Engineer: The target is a PqqD family protein from Ignavibacteriota, and the binder is a nanobody.

Target sequence: MSTFFIPENLAVSDSGFLFLPNTGETFSLNEMGRVIFRMLQQKRSEEEIIAEICSEYQVDRSIVSRDVDDFVSQLKNYSLIKVA

Starting nanobody, numbered straight along the chain rather than by an antibody scheme: QVQLVESGGGLVQAGGSLRLSCAASGRTLRRYGVGWFRQAPGKEREFVAAITSSVGIIYYADSVKGRFTISRDNAKNTVYLQMNSLKPEDTAVYYCAAGEETSRDIRSPEDYDYWGQGTQVTVSS

Backbone model:
């Protein structure tokens, strides 16, 4: 049961722009990336996120699970989320 | 194998716009990171923009932020680079590149496995 949290210094816009003041790096998210990231901001677990997407978008669970796993891994790689 | 073909380059006046396409065949790009790089004569290849996988983090080089937009259309197996407010210094050969899902840094050309042949963009003053 992994719990994720958003770094306190990460600036996030409604359009999905992310800014890390410590490194000066900026990132953007595409549409589905913004949807998932908002759920992470609401402190939803990965399992809850997968379930919500499967329910709302009627997409096969194995595809959604893989896409979410890949996205979370990339967010961790670039220090855009942390594991509690 | 993935084969990448860029299109949409050409000659445009400063302030103008172009949209580059990177069409893939062989395999779907769904789980690939895709990047655009450019190289002007006598200069090193430089990163322009990239998107990780289908659900993705997007990066832009500082020199193109606010002017260029990368997007992906999985149904067409194609990635686009919309280039607005073009400047003469944007003149270069533009390359599309794809790296498998495990690419560690999509800004680094070393993390890309497949490359297109390039499309020339020339911006006149």
């Amino acid at each position: 049961m992994s719990t994720f949290f958003i770094p306190e210094n990460l600036a996030v816009s409604d359009s999905g722009f992310l800014f890390l003041p410590n490194t000066g790096e900026t990132f953007s998210l595409n549409e589905m990336g913004r949807v998932i990231f908002r759920m992470l901001q609401q402190k939803r677990s990965e399992e809850e996120i997968i379930a919500e997407i499967c329910s709302e978008y009627q997409v096969d669970r194995s595809i959604v699970s893989r896409d979410v796993d890949d996205f979370v891994s990339q967010l961790k790689n670039y220090s855009l989320i942390k594991v509690a | 194998q993935v084969q990448l073909v860029e299109s949409g380059g050409g000659l445009v006046q400063a302030g103008g716009s172009l949209r580059l396409s990177c069409a893939a065949s062989g395999r779907t790009l769904r789980r690939y990171g895709v990047g655009w790089f450019r190289q002007a004569p006598g200069k090193e290849r430089e990163f322009v923009a990239a998107i990780t996988s289908s659900v993705g983090i997007i990066y832009y080089a500082d020199s193109v932020k606010g002017r260029f937009t990368i997007s992906r259309d999985n149904a067409k197996n194609t990635v686009y680079l919309q280039m607005n407010s073009l400047k003469p210094e944007d003149t270069a050969v533009y390359y599309c590149a794809a790296g498998e899902e495990t690419s560690r840094d999509i800004r680094s050309p070393e993390d890309y496995d497949y490359w297109g042949q390039g499309t020339q963009v020339t911006v006149s003053s």

Analyst: Every structure and every change in binding discussed here is computed; none has been measured.

Engineer: The first step is I106W, in CDR3 of the binder. It swaps a mid-sized aliphatic side chain for a large aromatic one. What happens?

Analyst: The modelled interaction gets much weaker, so the starting design stays the incumbent. I106 gives a backbone H-bond to the target's Y78. With W106 the model finds no placement it trusts, so no new contacts can be read. Tryptophan's bulk probably doesn't fit here.

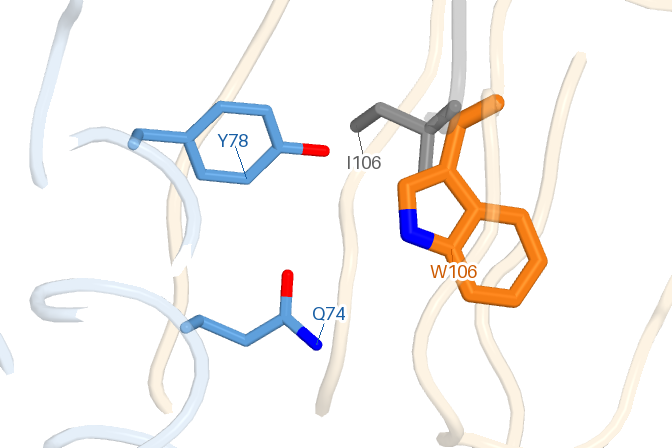
Close-up of I106W near target residues Q74 and Y78, with the old side chain gray, the new one orange and the target blue. Dashes in these pictures mark polar contacts in a single prediction; the description keeps to bonds found in a majority of the models.

Engineer: I58N is in CDR2, and replaces a greasy side chain with a polar one. How does it fare?

Analyst: It ranks far worse, and the incumbent is kept. I58 pairs backbone to backbone with the target's strand residue S28, and its side chain lies against S28 and N30. The model cannot place N58 with confidence. Asparagine's polarity is a likely reason, since it gives up the hydrophobic surface that isoleucine offers.

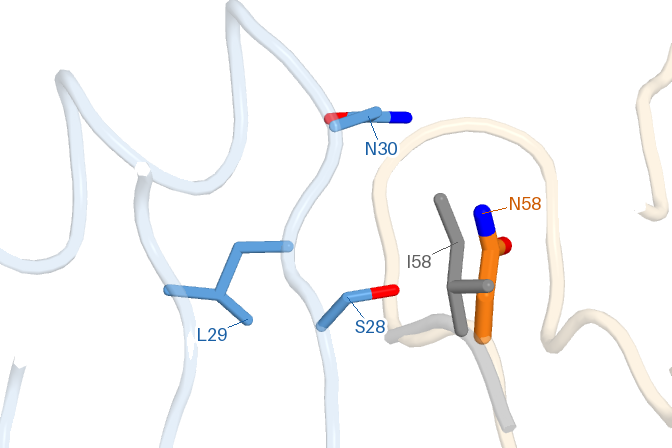
Close-up of I58N beside target residues S28, L29 and N30.

Engineer: The third step is R104G in CDR3, which removes a long, charged side chain altogether. Does the design notice?

Analyst: Predicted binding is essentially unchanged, so the mutation is not carried forward. R104 reaches N77 and Y78 on the target through its backbone, and G104 keeps the bond to N77. As the arginine side chain shows no contact of its own, losing it plausibly costs little.

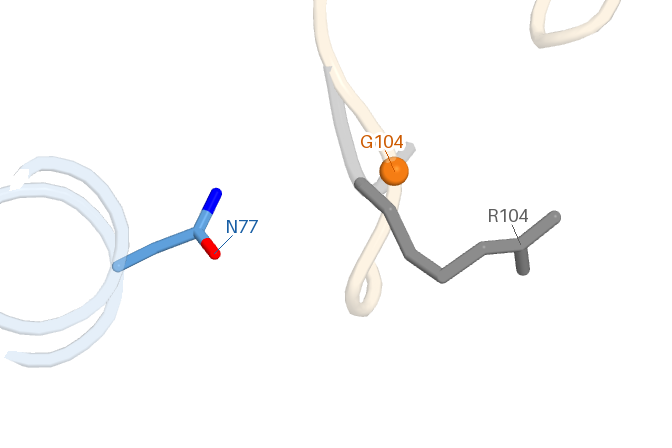
Close-up of R104G beside target residue N77.

Engineer: V55L, in CDR2, keeps the side chain hydrophobic and makes it larger. What does the model say?

Analyst: The modelled interface deteriorates badly, and V55 stays. V55 sits against the target's M32, I36, D67 and F71, a largely hydrophobic patch. L55 leaves no reliable pose. Leucine is just as greasy, so its size or shape is the likelier problem; this step alone can't say which.

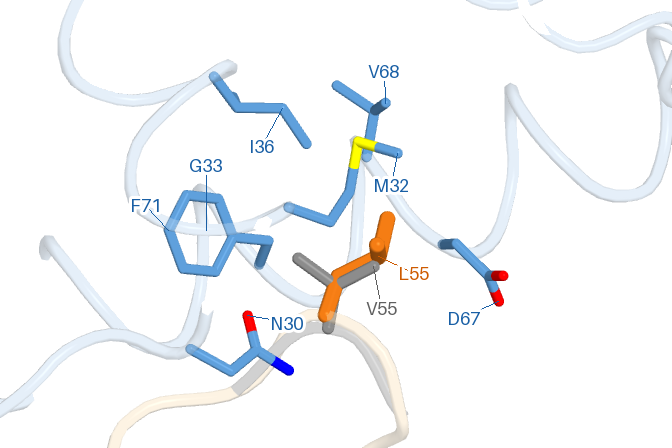
Close-up of V55L among target residues N30, M32, G33, I36, D67, V68 and F71.

Engineer: Two mutations come together here: R31T in CDR1 and R107K in CDR3. One removes a positive charge, the other preserves it. What is the result?

Analyst: The pair is much less likely to bind, by the model, and is dropped. R31 forms a salt bridge with the target's D70, although it also sits near the like-charged R66. R107 forms a salt bridge with E25. Neither replacement has a dependable position. Threonine cannot replace the lost charge, but the pair doesn't show how much each mutation contributes.

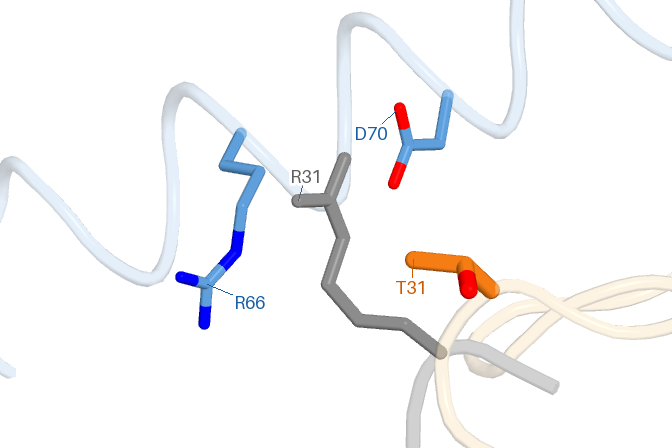
Close-up of R31T beside target residues R66 and D70.

Engineer: Back to CDR2 for I58M, a longer and more flexible hydrophobic side chain. Where does that land?

Analyst: Predicted binding is improved, and I58M joins the incumbent. M58 keeps the backbone pairing with S28 and the contacts with S28 and N30, and it adds contact with L29. The longer hydrophobic side chain probably covers a little more of the target's strand.

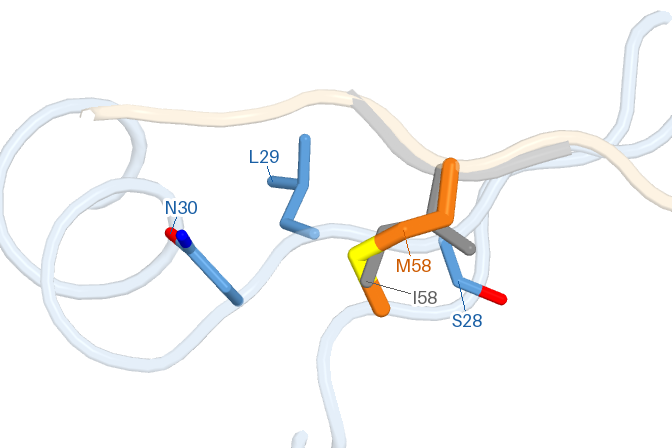
Close-up of I58M beside target residues S28, L29 and N30.

Engineer: With M58 in place, the step is D105P in CDR3, trading an acidic residue for a rigid, uncharged one. Any effect?

Analyst: The design ranks about level with the incumbent, which stands. D105 makes only slight contact with the target's Y78, while P105 rests firmly against it. Elsewhere, T52 and S53 gain H-bonds to Q74, but G56 loses its backbone pairing with N30 and R104 its bond to Y78. These gains and losses may roughly cancel.

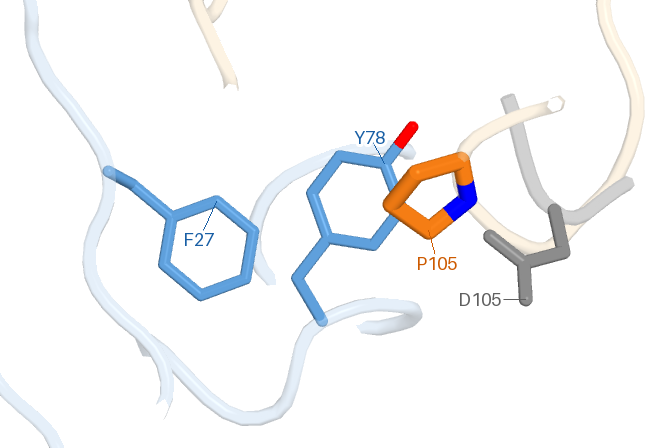
Close-up of D105P beside target residues F27 and Y78.

Engineer: M58Q keeps a side chain of similar length but makes it polar. How does the model take it?

Analyst: The modelled interaction becomes far weaker, so M58 remains. M58 had touched S28, L29 and N30; with Q58 the predicted complex loses its confident arrangement. Because the length is similar, polarity is the likely culprit, which agrees with the result for I58N.

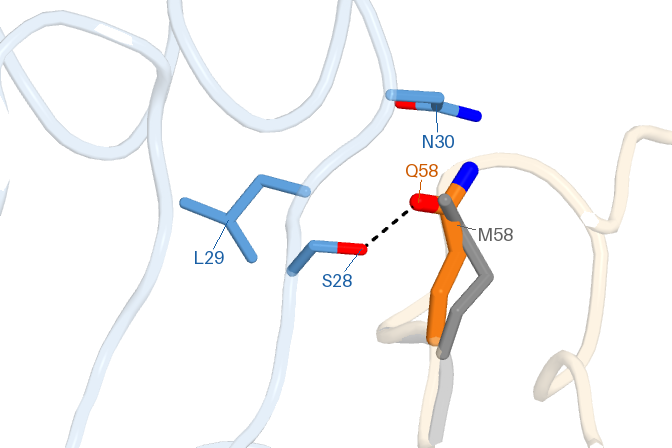
Close-up of M58Q beside target residues S28, L29 and N30.

Engineer: In CDR1, R30N exchanges a positive charge for a neutral polar group. What follows?

Analyst: Predicted binding is sharply reduced, and R30 is retained. R30 forms a salt bridge with D67 on a target helix. Asparagine has no charge with which to replace it, and the model gives N30 no trustworthy pose. Losing that charge pairing is the probable cause.

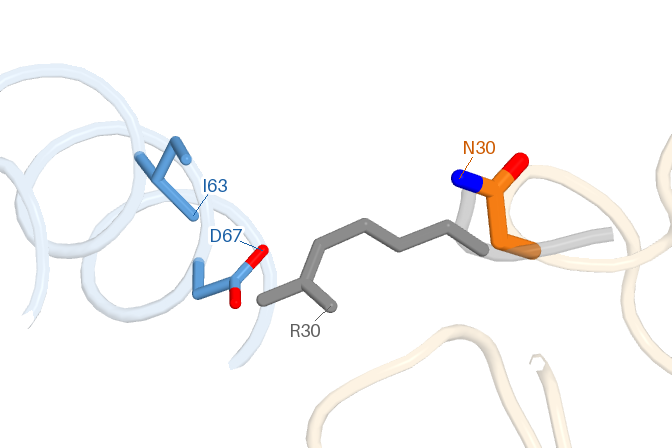
Close-up of R30N beside target residues I63 and D67.

Engineer: Position 104 again, this time R104K, with the positive charge preserved. Does that change anything?

Analyst: Nothing appreciable: the design ranks about the same, and the incumbent keeps R104. K104 retains the backbone H-bond to the target's N77 but not the one to Y78, just as G104 did. The side chain still seems to matter little. E101 also ends up near the like-charged D70, with no clear effect on the ranking.

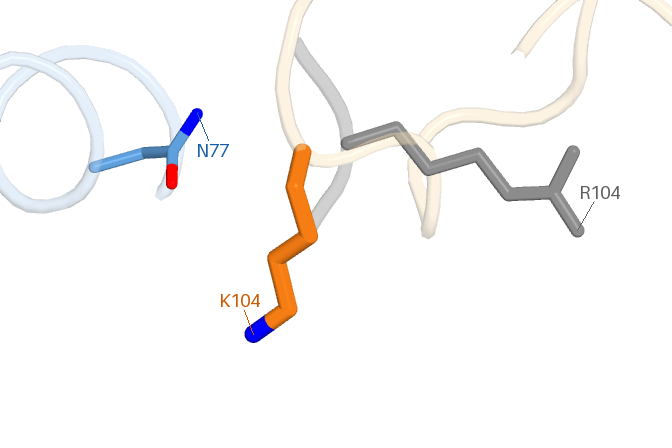
Close-up of R104K beside target residue N77.

Engineer: R31G tests CDR1 by itself, taking away the whole side chain. What does it show?

Analyst: The modelled interface deteriorates severely, and the mutation is rejected. R31 had bridged to D70 and lain against R66. Glycine offers neither charge nor side chain, and no confident pose survives. With only one mutation made, the loss can be assigned to position 31, most plausibly to the missing positive charge.

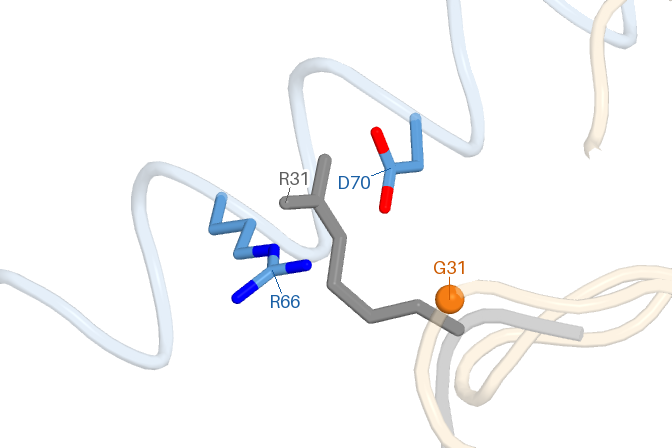
Close-up of R31G beside target residues R66 and D70.

Engineer: Another pair: R30W in CDR1 with G56R in CDR2. One loses a charge, and the other puts a long charged side chain where there was none. The outcome?

Analyst: This version ranks far worse, and neither mutation is kept. R30 had its salt bridge with D67, and G56 had backbone H-bonds with N30. Neither new residue can be placed reliably. Losing the charge at position 30 is a likely contributor, given R30N, but G56R is never tried alone, so its share is unknown.

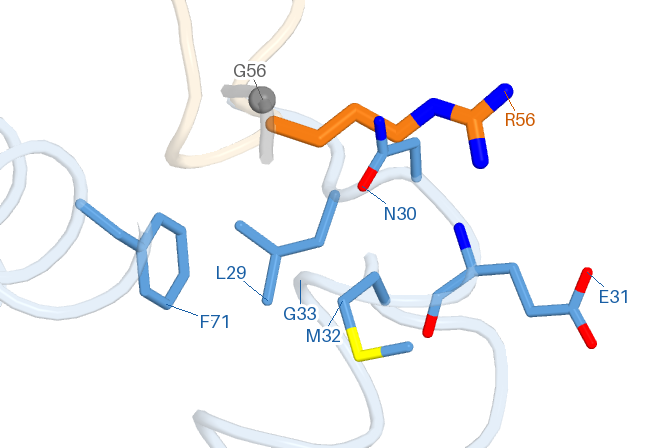
Close-up of G56R, laid onto the earlier design's pose, near target residues L29, N30, E31, M32, G33 and F71.

Engineer: R107Y is next, a charged side chain becoming an aromatic one in CDR3. What does the model predict?

Analyst: A much weaker interaction, so R107 stays. R107 forms a salt bridge with E25 on a target strand. Y107 has no charge to offer E25, which probably explains why the model loses confidence in the pose. This single mutation shows that position 107 matters in its own right.

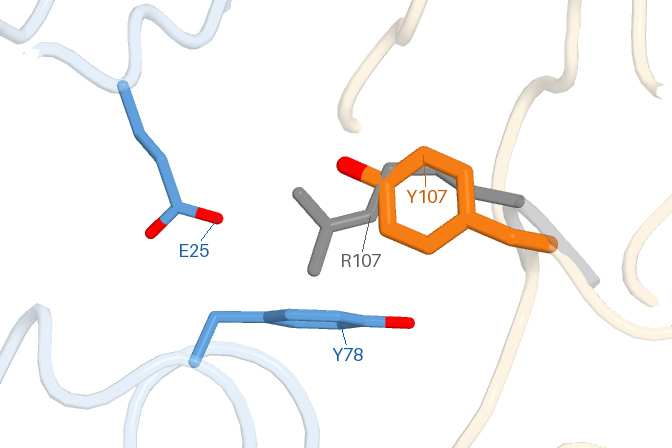
Close-up of R107Y beside target residues E25 and Y78.

Engineer: D105P returns, now paired with E101S, so CDR3 gives up two negative charges. Does the combination behave differently?

Analyst: It does: the pair is more likely to bind, by the model, and both mutations are carried forward. P105 rests on N77 and Y78, while S101 gives up E101's contacts with Q74 and hardly meets the target. T52 and S53 again gain H-bonds to Q74. D105P made no real difference alone, so E101S seems to help in this setting, perhaps by removing negative charge near D70. It is never tested by itself.

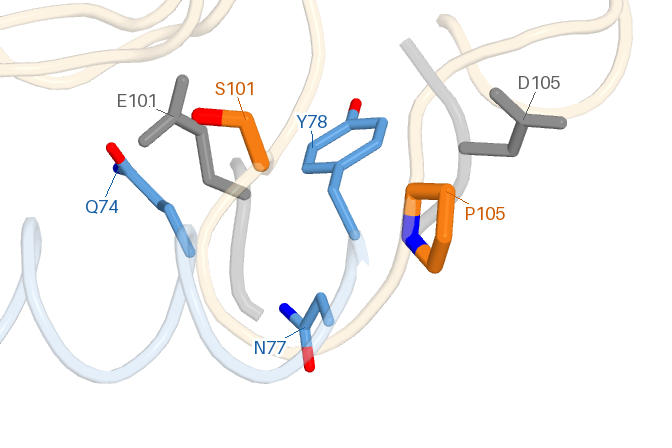
Close-up of D105P and E101S near target residues Q74, N77 and Y78.

Engineer: Here T52F in CDR2 comes with R107V in CDR3. Both replacements are hydrophobic. How do they do?

Analyst: The modelled interface is far poorer, and the incumbent is unchanged. T52 had an H-bond to Q74 and contact with Y78; R107 had its salt bridge with E25 and also touched Y78. Both new side chains lack a confident position. Valine cannot replace the charge at 107, a likely part of the loss, but the effect of T52F can't be separated.

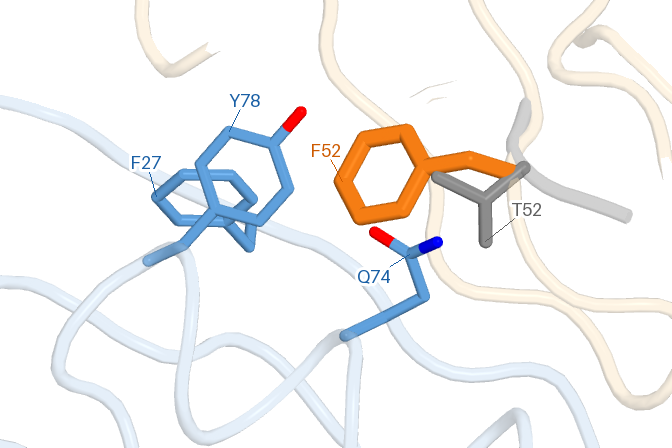
Close-up of T52F beside target residues F27, Q74 and Y78.

Engineer: Position 55 comes up again with V55I, another larger hydrophobic side chain. What is the verdict?

Analyst: It ranks better, and I55 enters the incumbent. I55 keeps V55's listed contacts: a backbone H-bond to N30 and packing against M32, D67 and F71. Those don't explain the gain, though T102 does pick up an H-bond to Q74. Isoleucine is about as large as leucine but branches differently, so shape, not size alone, probably separates it from V55L.

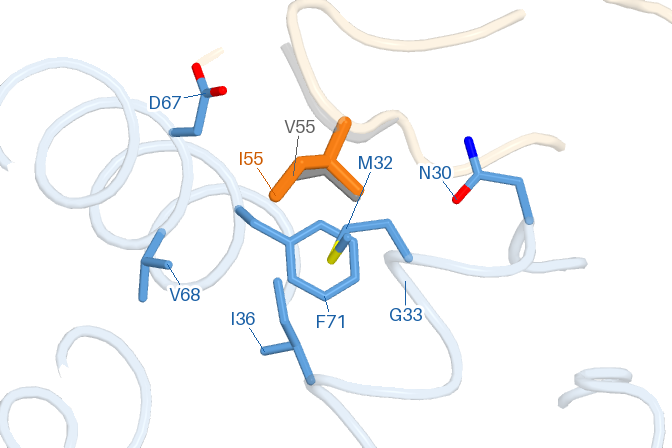
Close-up of V55I among target residues N30, M32, G33, I36, D67, V68 and F71.

Engineer: I55V undoes that change, and T102Q in CDR3 arrives with it. What happens to the pair?

Analyst: Predicted binding falls steeply, so I55 and T102 both stay. V55 makes the same contacts as I55, but Q102 loses all of T102's: packing on D70 and H-bonds to Q74 and N77. Returning to valine should only undo the previous, more modest gain, so T102Q probably accounts for much of the drop. Glutamine's greater size may be the trouble.

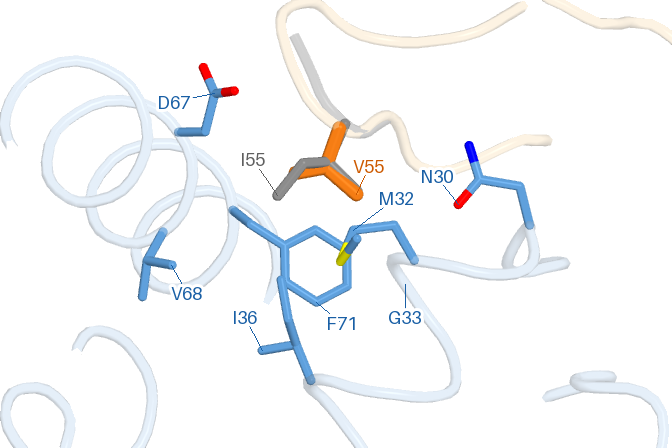
Close-up of I55V among target residues N30, M32, G33, I36, D67, V68 and F71.

Engineer: I106M goes back to CDR3, with a flexible hydrophobic side chain in place of a branched one. Does it hold up?

Analyst: It ranks worse, though the fall is smaller than with I106W, and I106 is kept. M106 loses the backbone H-bond to Y78 and makes only slight contact there. T102 also loses its H-bonds to Q74 and N77. Methionine's flexibility may hold this part of the loop less well.

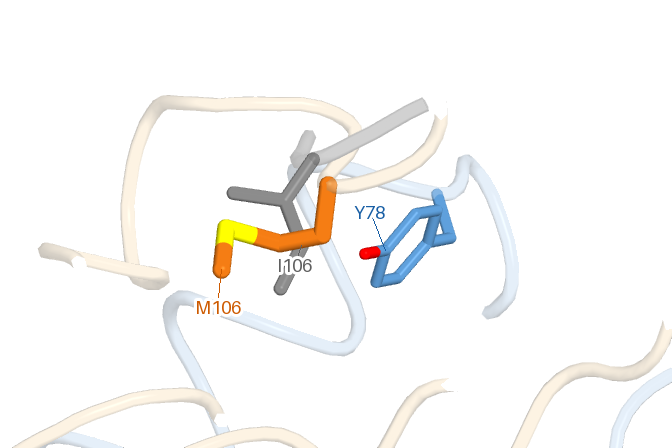
Close-up of I106M beside target residue Y78.

Engineer: Which design finishes as the overall best?

Analyst: The one that took in V55I. It carries I58M, E101S, D105P and V55I, and its predicted binding is far better than the starting design's.

Final nanobody: QVQLVESGGGLVQAGGSLRLSCAASGRTLRRYGVGWFRQAPGKEREFVAAITSSIGIMYYADSVKGRFTISRDNAKNTVYLQMNSLKPEDTAVYYCAAGESTSRPIRSPEDYDYWGQGTQVTVSS

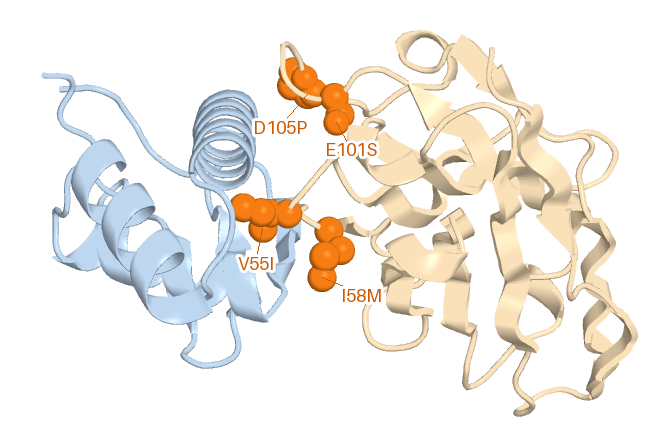
The whole final complex, with the target pale blue, the binder pale orange and the side chains that differ from the start shown as orange spheres.

Engineer: So what does this target want from a binder?

Analyst: The predictions favor positive charge facing its acidic residues. R30 pairs with D67 and R107 with E25, and every replacement tried at either position, alone or in a pair, ranks far worse. R31 also looks necessary. Its salt bridge with D70 is listed at the start but not in the final model, where it sits near the like-charged R66, so its role there is less clear.

Engineer: And the hydrophobic positions?

Analyst: In CDR2, position 55 favors a side chain branched like valine or isoleucine against M32 and F71, with isoleucine ahead and leucine disfavored. Position 58 favors a hydrophobic side chain along S28, L29 and N30. Methionine beats isoleucine there, while polar asparagine and glutamine fail. I57 also covers F27, F71 and L75, but it is never varied.

Engineer: What about CDR3?

Analyst: I106 is best left alone, as both tryptophan and methionine rank worse. T102 appears to suit its small polar spot near D70 and Q74, though its only test came in a pair. S101 with P105 is favored as a combination. Position 104 tolerates glycine or lysine, so it is a poor place to look for gains.

Engineer: And what should a designer avoid?

Analyst: By these predictions, avoid removing the arginines at 30, 31 and 107, putting polar groups at 58, or forcing bulk into 106. Treat T52F and G56R as unresolved, since each was tried only beside a change at an arginine position that matters.